# Side-chain swaps in a nanobody against a Sphingomonas globin

The target was a globin domain-containing protein from Sphingomonas, or possibly one domain of it: MNVSAEQAELIADSHARFSRMAEDYAALFYHRLFDRHPFARSLFPDDMTRQVIVFRASIDALVEAIDDLPSLRPTLADLARRHVQYGVKPHHYPQVGTVLIDTFDEMSPGGFPAETRAAWEALYADVARIMLAAAYPPA

The starting binder was a nanobody (VHH): QVQLVESGGGLVQAGGSLRLSCAASGFTSIPKVIYWYRQAPGKEREWVAAIYTVDDGTEYADSVKGRFTISRDNAKNTVYLQMNSLKPEDTAVYYCYVIARGFYWGQGTQVTVSA

A model of the two together, with the target as the first chain:
């Protein structure tokens, strides 16, 4: 895992800030996802309540476990394989990551420092690498 | 300390029924979603069913639709999987799985369906 202790601290601090805000960052994420990638909307039900709740819980749990991400490898593998069943493809993973991190930036009126952004990018890259390897293994 | 304990597994003949339970304790907040997964010998762990605590809505894998029912008892912090019309292909270790302030798996309960 390539997330440093300093990066983990930046992630934890910023995540705590987003979690205390009135707007649910997972709801904002899906709004922006569909705004940027309108074709993605058809992969989801009309009522997004469940998807928002699960996505929020998943990100919260990832941040909680940030100091021991390798222990989550089996859990992330199971999640990735389930997403294949929903039609998720490898090229969707960078799109999701960019939209998520841009959502955090847009929620940061006091600023979203470059090092905090880089920390979230490093976390997302580690998680995505594990998930892609499980879902789309080499032949 | 978070703990998930599955029970209700056992040996049953094809066409029979079993009811699995997952007792949850130690959560500081209500889980948002509770899943059943299963793992047959030599296979990857696979999703079976989900229940969402916001609306008690349910989802099922195609292989179990119409035969399995997930439900919960809010007062007992317990989730159930009613399994009817069981087939030998349903033979697996069944796990409950919760996303809350973390990812939590139970230890599993064995279900064996004989021909």

The site lay on the target's helices. One stretch offered hydrophobic Ile53, Val54, Ala57, Ala61 and Leu62, flanked by Arg50 and Glu64. Another ran from Leu72 and Thr75 to the charged Asp78, Arg81 and Arg82. Numbering is sequential along each chain and follows no antibody scheme.

All structures and binding effects here are model predictions, so experiments might show something different. Each variant was compared with the baseline, the best design up to that point.

## Valine in place of Ile99

In the binder's CDR3 loop, Ile99 rested against target Ala57. With valine there, the variant ranked far lower and had no reliable bound pose. Valine is just one carbon smaller, which suggests that this spot needed a close fit.

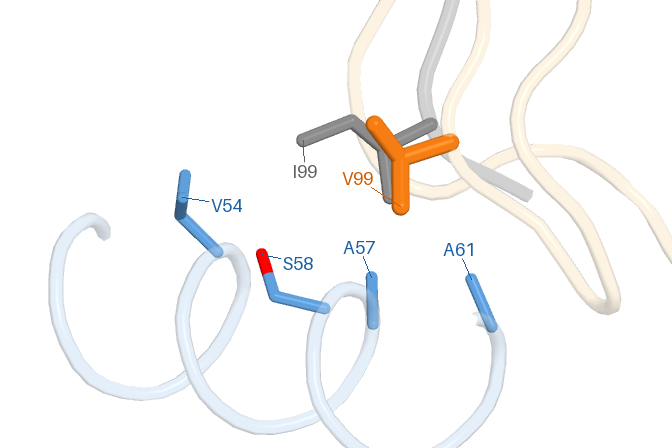
Valine (orange) in place of Ile99 (gray), with target Val54, Ala57, Ser58 and Ala61 (blue). Only one of the repeated predictions is pictured each time, with dashes for its possible hydrogen bonds; only those that persist from model to model count as bonds in the text.

## Isoleucine in place of Tyr97, valine in place of Phe103

Both CDR3 rings touched target Thr75, and Phe103 also covered Ser58, Ala61, Leu62 and Leu72. Predicted affinity decreased sharply with the two swaps, and no convincing complex emerged. Valine probably could not fill the space left by phenylalanine, though neither swap was tested alone.

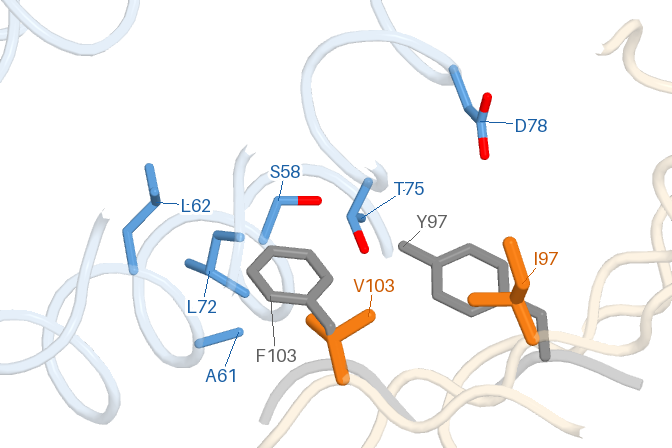
Isoleucine in place of Tyr97 and valine in place of Phe103, with target Ser58, Ala61, Leu62, Leu72, Thr75 and Asp78.

## Glutamate in place of Thr58

Thr58 in CDR2 only grazed target Arg50. The glutamate variant ranked about the same and was not kept. Its contact with Arg50 was equally marginal, so the added charge apparently found no partner.

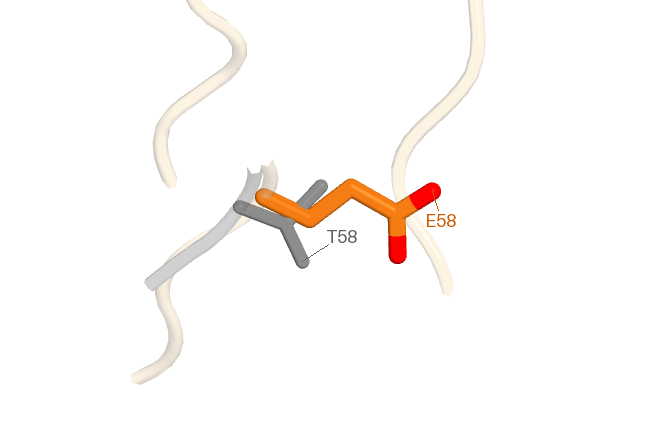
Glutamate in place of Thr58, with no target residue near enough to draw.

## Glycine in place of Val33

Val33 in CDR1 lay against the target's Val54. The modelled interface deteriorated severely with glycine, leaving the binder's placement uncertain. Removing the side chain likely cost a hydrophobic contact and may have loosened the loop.

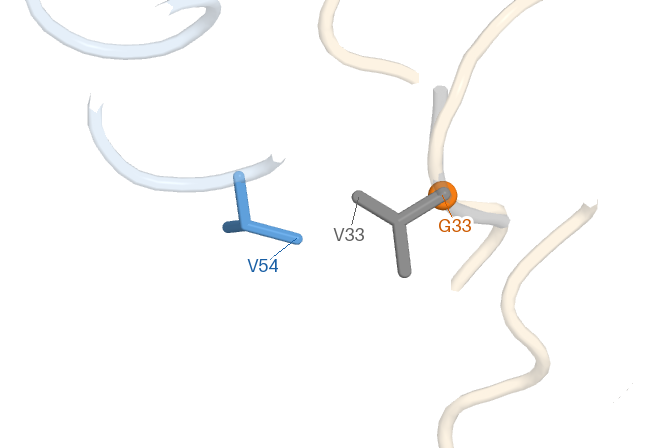
Glycine in place of Val33, with target Val54.

## Tyrosine in place of Glu59

Glu59 in CDR2 brushed target Arg50 and Arg82. Tyrosine here was expected to hurt binding badly, and it gave no dependable pose. Such light contacts do not explain the loss, although an acid may suit this positively charged neighbourhood.

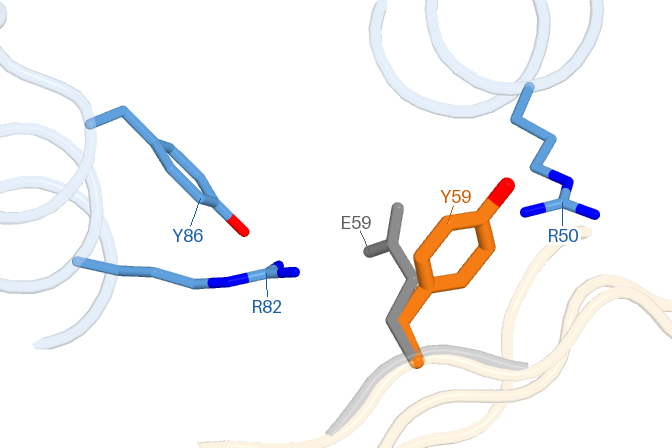
Tyrosine in place of Glu59, overlaid on the earlier pose, with target Arg50, Arg82 and Tyr86.

## Tyrosine in place of Gly57, aspartate in place of Tyr97

Gly57 in CDR2 scarcely reached target Arg50, while Tyr97 leaned on target Thr75. This variant ranked higher and became the baseline.

The new Tyr57 lay against Arg50. In the binder's framework, Tyr37 gained contact with target Asp78, and Trp105 lost its hydrogen bond to Thr75. Asp97 sat near Asp78, a normally repulsive pairing, so the contacts did not readily explain the gain. Repacking may have outweighed the repulsion.

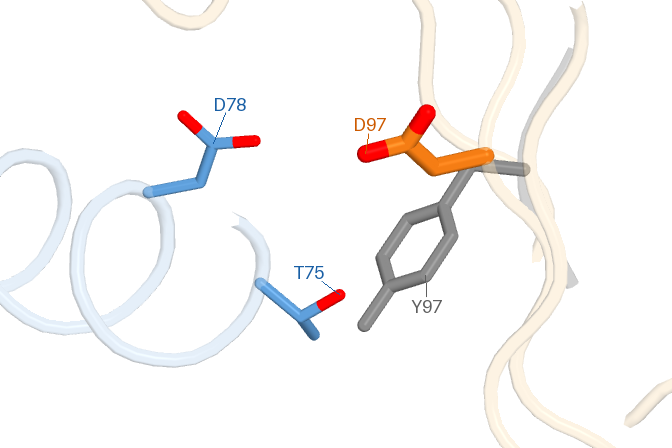
Aspartate in place of Tyr97, with target Thr75 and Asp78.

## Threonine in place of Asp55

Asp55 in CDR2 formed a salt bridge with target Arg50. Threonine brought a large decrease in predicted affinity, with no well-defined binding mode. A neutral side chain cannot preserve that charge pair, which probably anchored the loop.

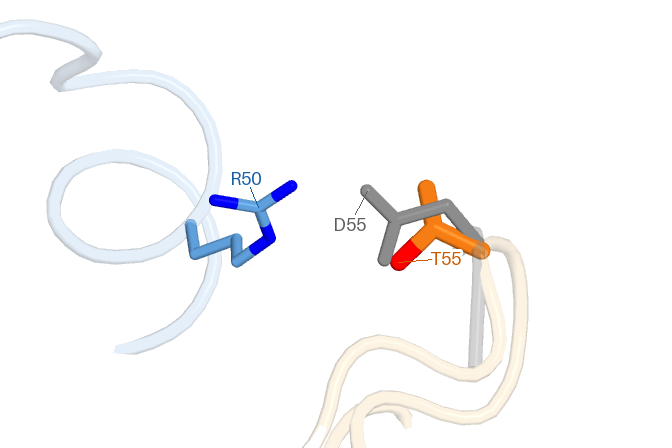
Threonine in place of Asp55, overlaid on the earlier pose, with target Arg50.

## Aspartate in place of Arg101

Arg101 in CDR3 had initially formed a salt bridge with target Glu64, but in this baseline it hardly touched it. The modelled interface improved with aspartate, and the swap was carried forward. Asp101 merely skimmed target Ala61, so direct contacts offered little explanation.

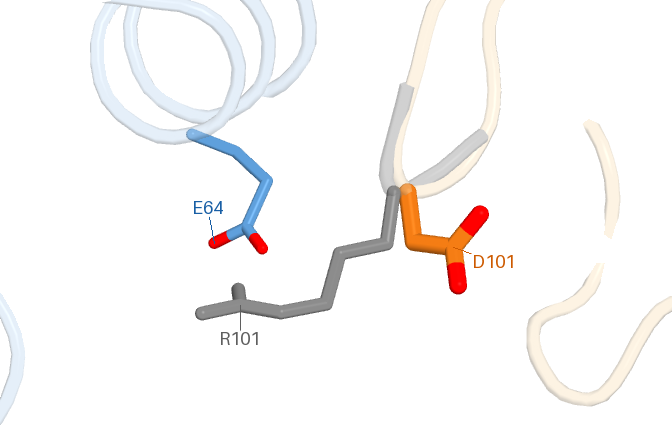
Aspartate in place of Arg101, with target Glu64.

## Glycine in place of Tyr57

This swap removed the binder's ring from target Arg50 and restored the original residue. Predicted affinity was essentially unchanged, and the baseline kept Tyr57.

Glycine made only glancing contact with Arg50, while binder Val54 picked up target Thr49. The ring thus seemed dispensable, pointing to the swap at position 97 as the likelier source of the earlier paired gain.

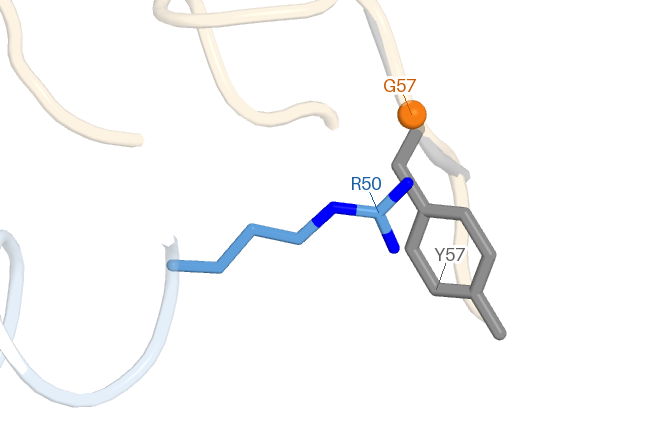
Glycine in place of Tyr57, with target Arg50.

## Proline in place of Tyr57

The same tyrosine, lying against target Arg50, was next exchanged for proline. The variant ranked far lower and could not be placed reliably. Since glycine had been tolerated, the likely cause was proline's constraint on the backbone rather than the missing ring.

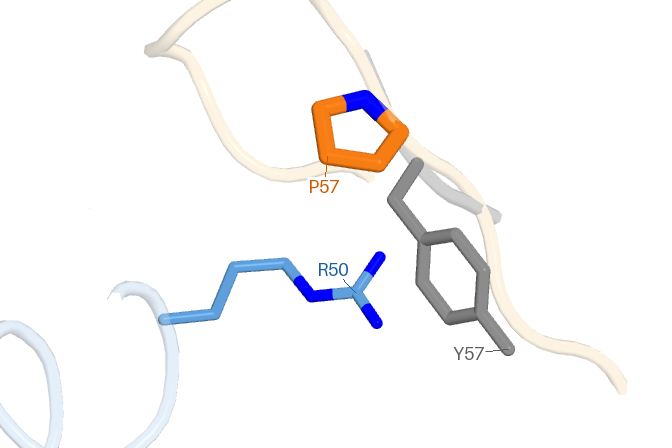
Proline in place of Tyr57, with target Arg50.

## Arginine in place of Gly102

Gly102 in CDR3 made faint contact with target Ala61. Arginine was expected to help binding and joined the baseline. It lay along target Glu64 and formed a salt bridge with it, suggesting that position 102 was better placed than 101 to reach this acid.

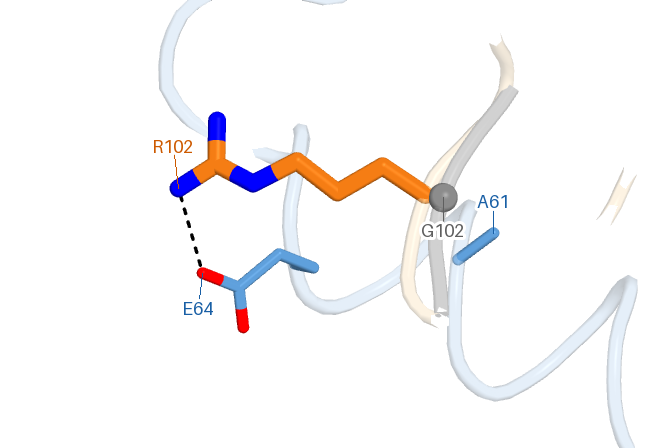
Arginine in place of Gly102, with target Ala61 and Glu64.

## Tyrosine in place of Lys32, alanine in place of Val54

Binder Lys32 rested on target Ile53 and Ala57, and binder Val54 also met Ile53. Together the swaps made the modelled interface deteriorate greatly, and no trustworthy pose remained. A bulky ring and a shortened side chain may have spoiled the fit around Ile53, but their effects could not be separated.

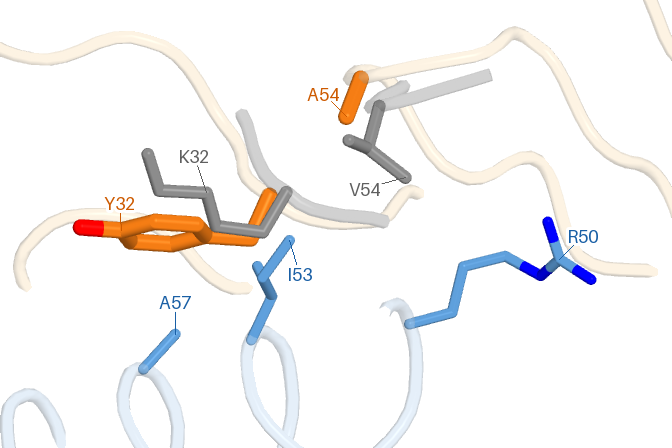
Tyrosine in place of Lys32 and alanine in place of binder Val54, with target Arg50, Ile53 and Ala57.

## Aspartate in place of Tyr35, arginine in place of Val54

Binder Tyr35 pressed against target Arg82 and hydrogen-bonded to it, while binder Val54 touched target Ile53. Predicted affinity decreased steeply, with no credible bound arrangement. Aspartate may have been too short to stand in for tyrosine, and arginine would bring positive charge near target Arg50. Either could have been responsible.

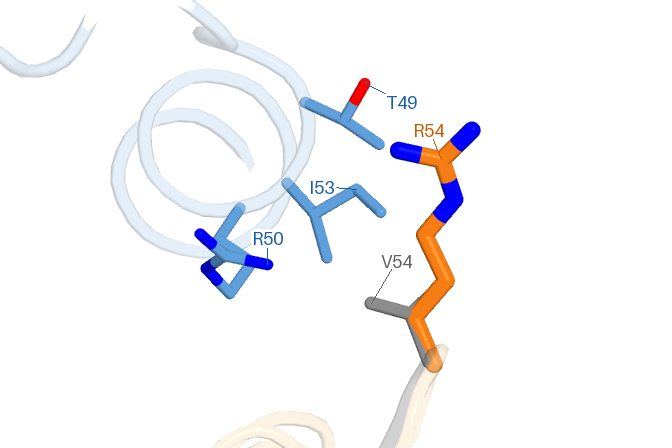
Arginine in place of binder Val54, overlaid on the earlier pose, with target Thr49, Arg50 and Ile53.

## Phenylalanine in place of Tyr57, leucine in place of Ile99

Binder Tyr57 and Ile99 contacted target Arg50 and Ala57, respectively. With these two swaps, the variant ranked lower.

Both contacts survived, and Leu99 also reached target Ser58. At target Arg82, binder Glu59 gained a salt bridge while Tyr35 lost its hydrogen bond. Leucine's different branching may have shifted the binder, though a role for Phe57 could not be excluded.

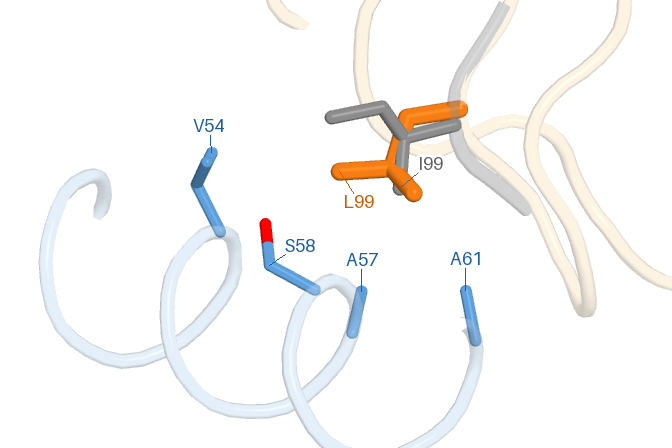
Leucine in place of Ile99, with target Val54, Ala57, Ser58 and Ala61.

## Serine in place of Glu59

In this baseline, binder Glu59 just brushed target Tyr86. The modelled interface deteriorated with serine, which made no consistent target contact. As tyrosine had also fared poorly here, the negative charge may have mattered through longer-range attraction to the target's arginines.

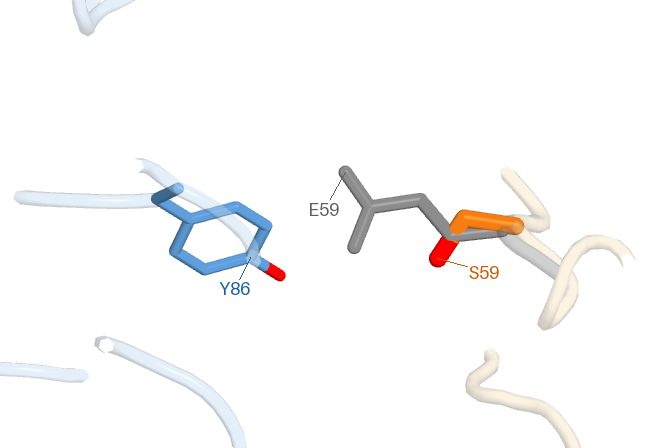
Serine in place of Glu59, with target Tyr86.

## The final design

The best design carried tyrosine in place of Gly57, aspartate in place of both Tyr97 and Arg101, and arginine in place of Gly102. It ranked far higher than the start, and its interface was predicted with confidence.

Its sequence was: QVQLVESGGGLVQAGGSLRLSCAASGFTSIPKVIYWYRQAPGKEREWVAAIYTVDDYTEYADSVKGRFTISRDNAKNTVYLQMNSLKPEDTAVYYCDVIADRFYWGQGTQVTVSA

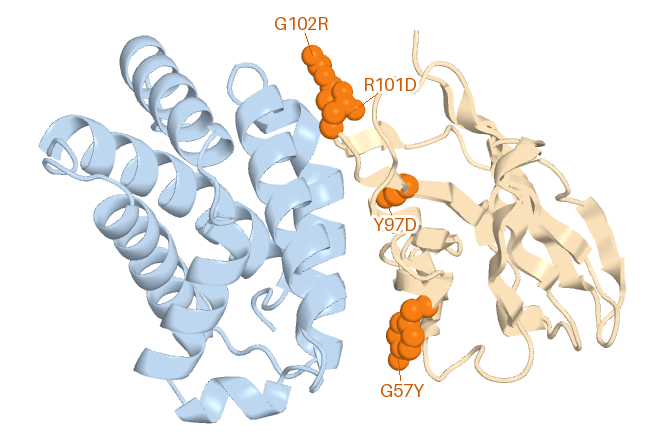
The final complex, with the target pale blue, the binder pale orange and the changed side chains as orange spheres.

## What this target wants from a binder

The predictions favored close packing on the target's hydrophobic stretch, supplied by binder Lys32, Val33, Val54, Ile99 and the broad ring of Phe103. Around it they favored complementary charges: binder Asp55 with target Arg50, Arg102 with target Glu64, and an acid at binder position 59. Aspartate was also preferred at binder position 101 and probably at 97, for reasons the contacts left unclear.

Binder Tyr35 and Trp47 met target Arg82, Tyr52 covered target Arg50 and Val54, and framework Glu44 and Arg45 paired with target Arg81 and Asp78. None of these was tested individually.

The predictions argued against shrinking the binder's hydrophobic contact residues, neutralizing Asp55 or Glu59, and putting proline at position 57, where glycine and tyrosine served about equally well.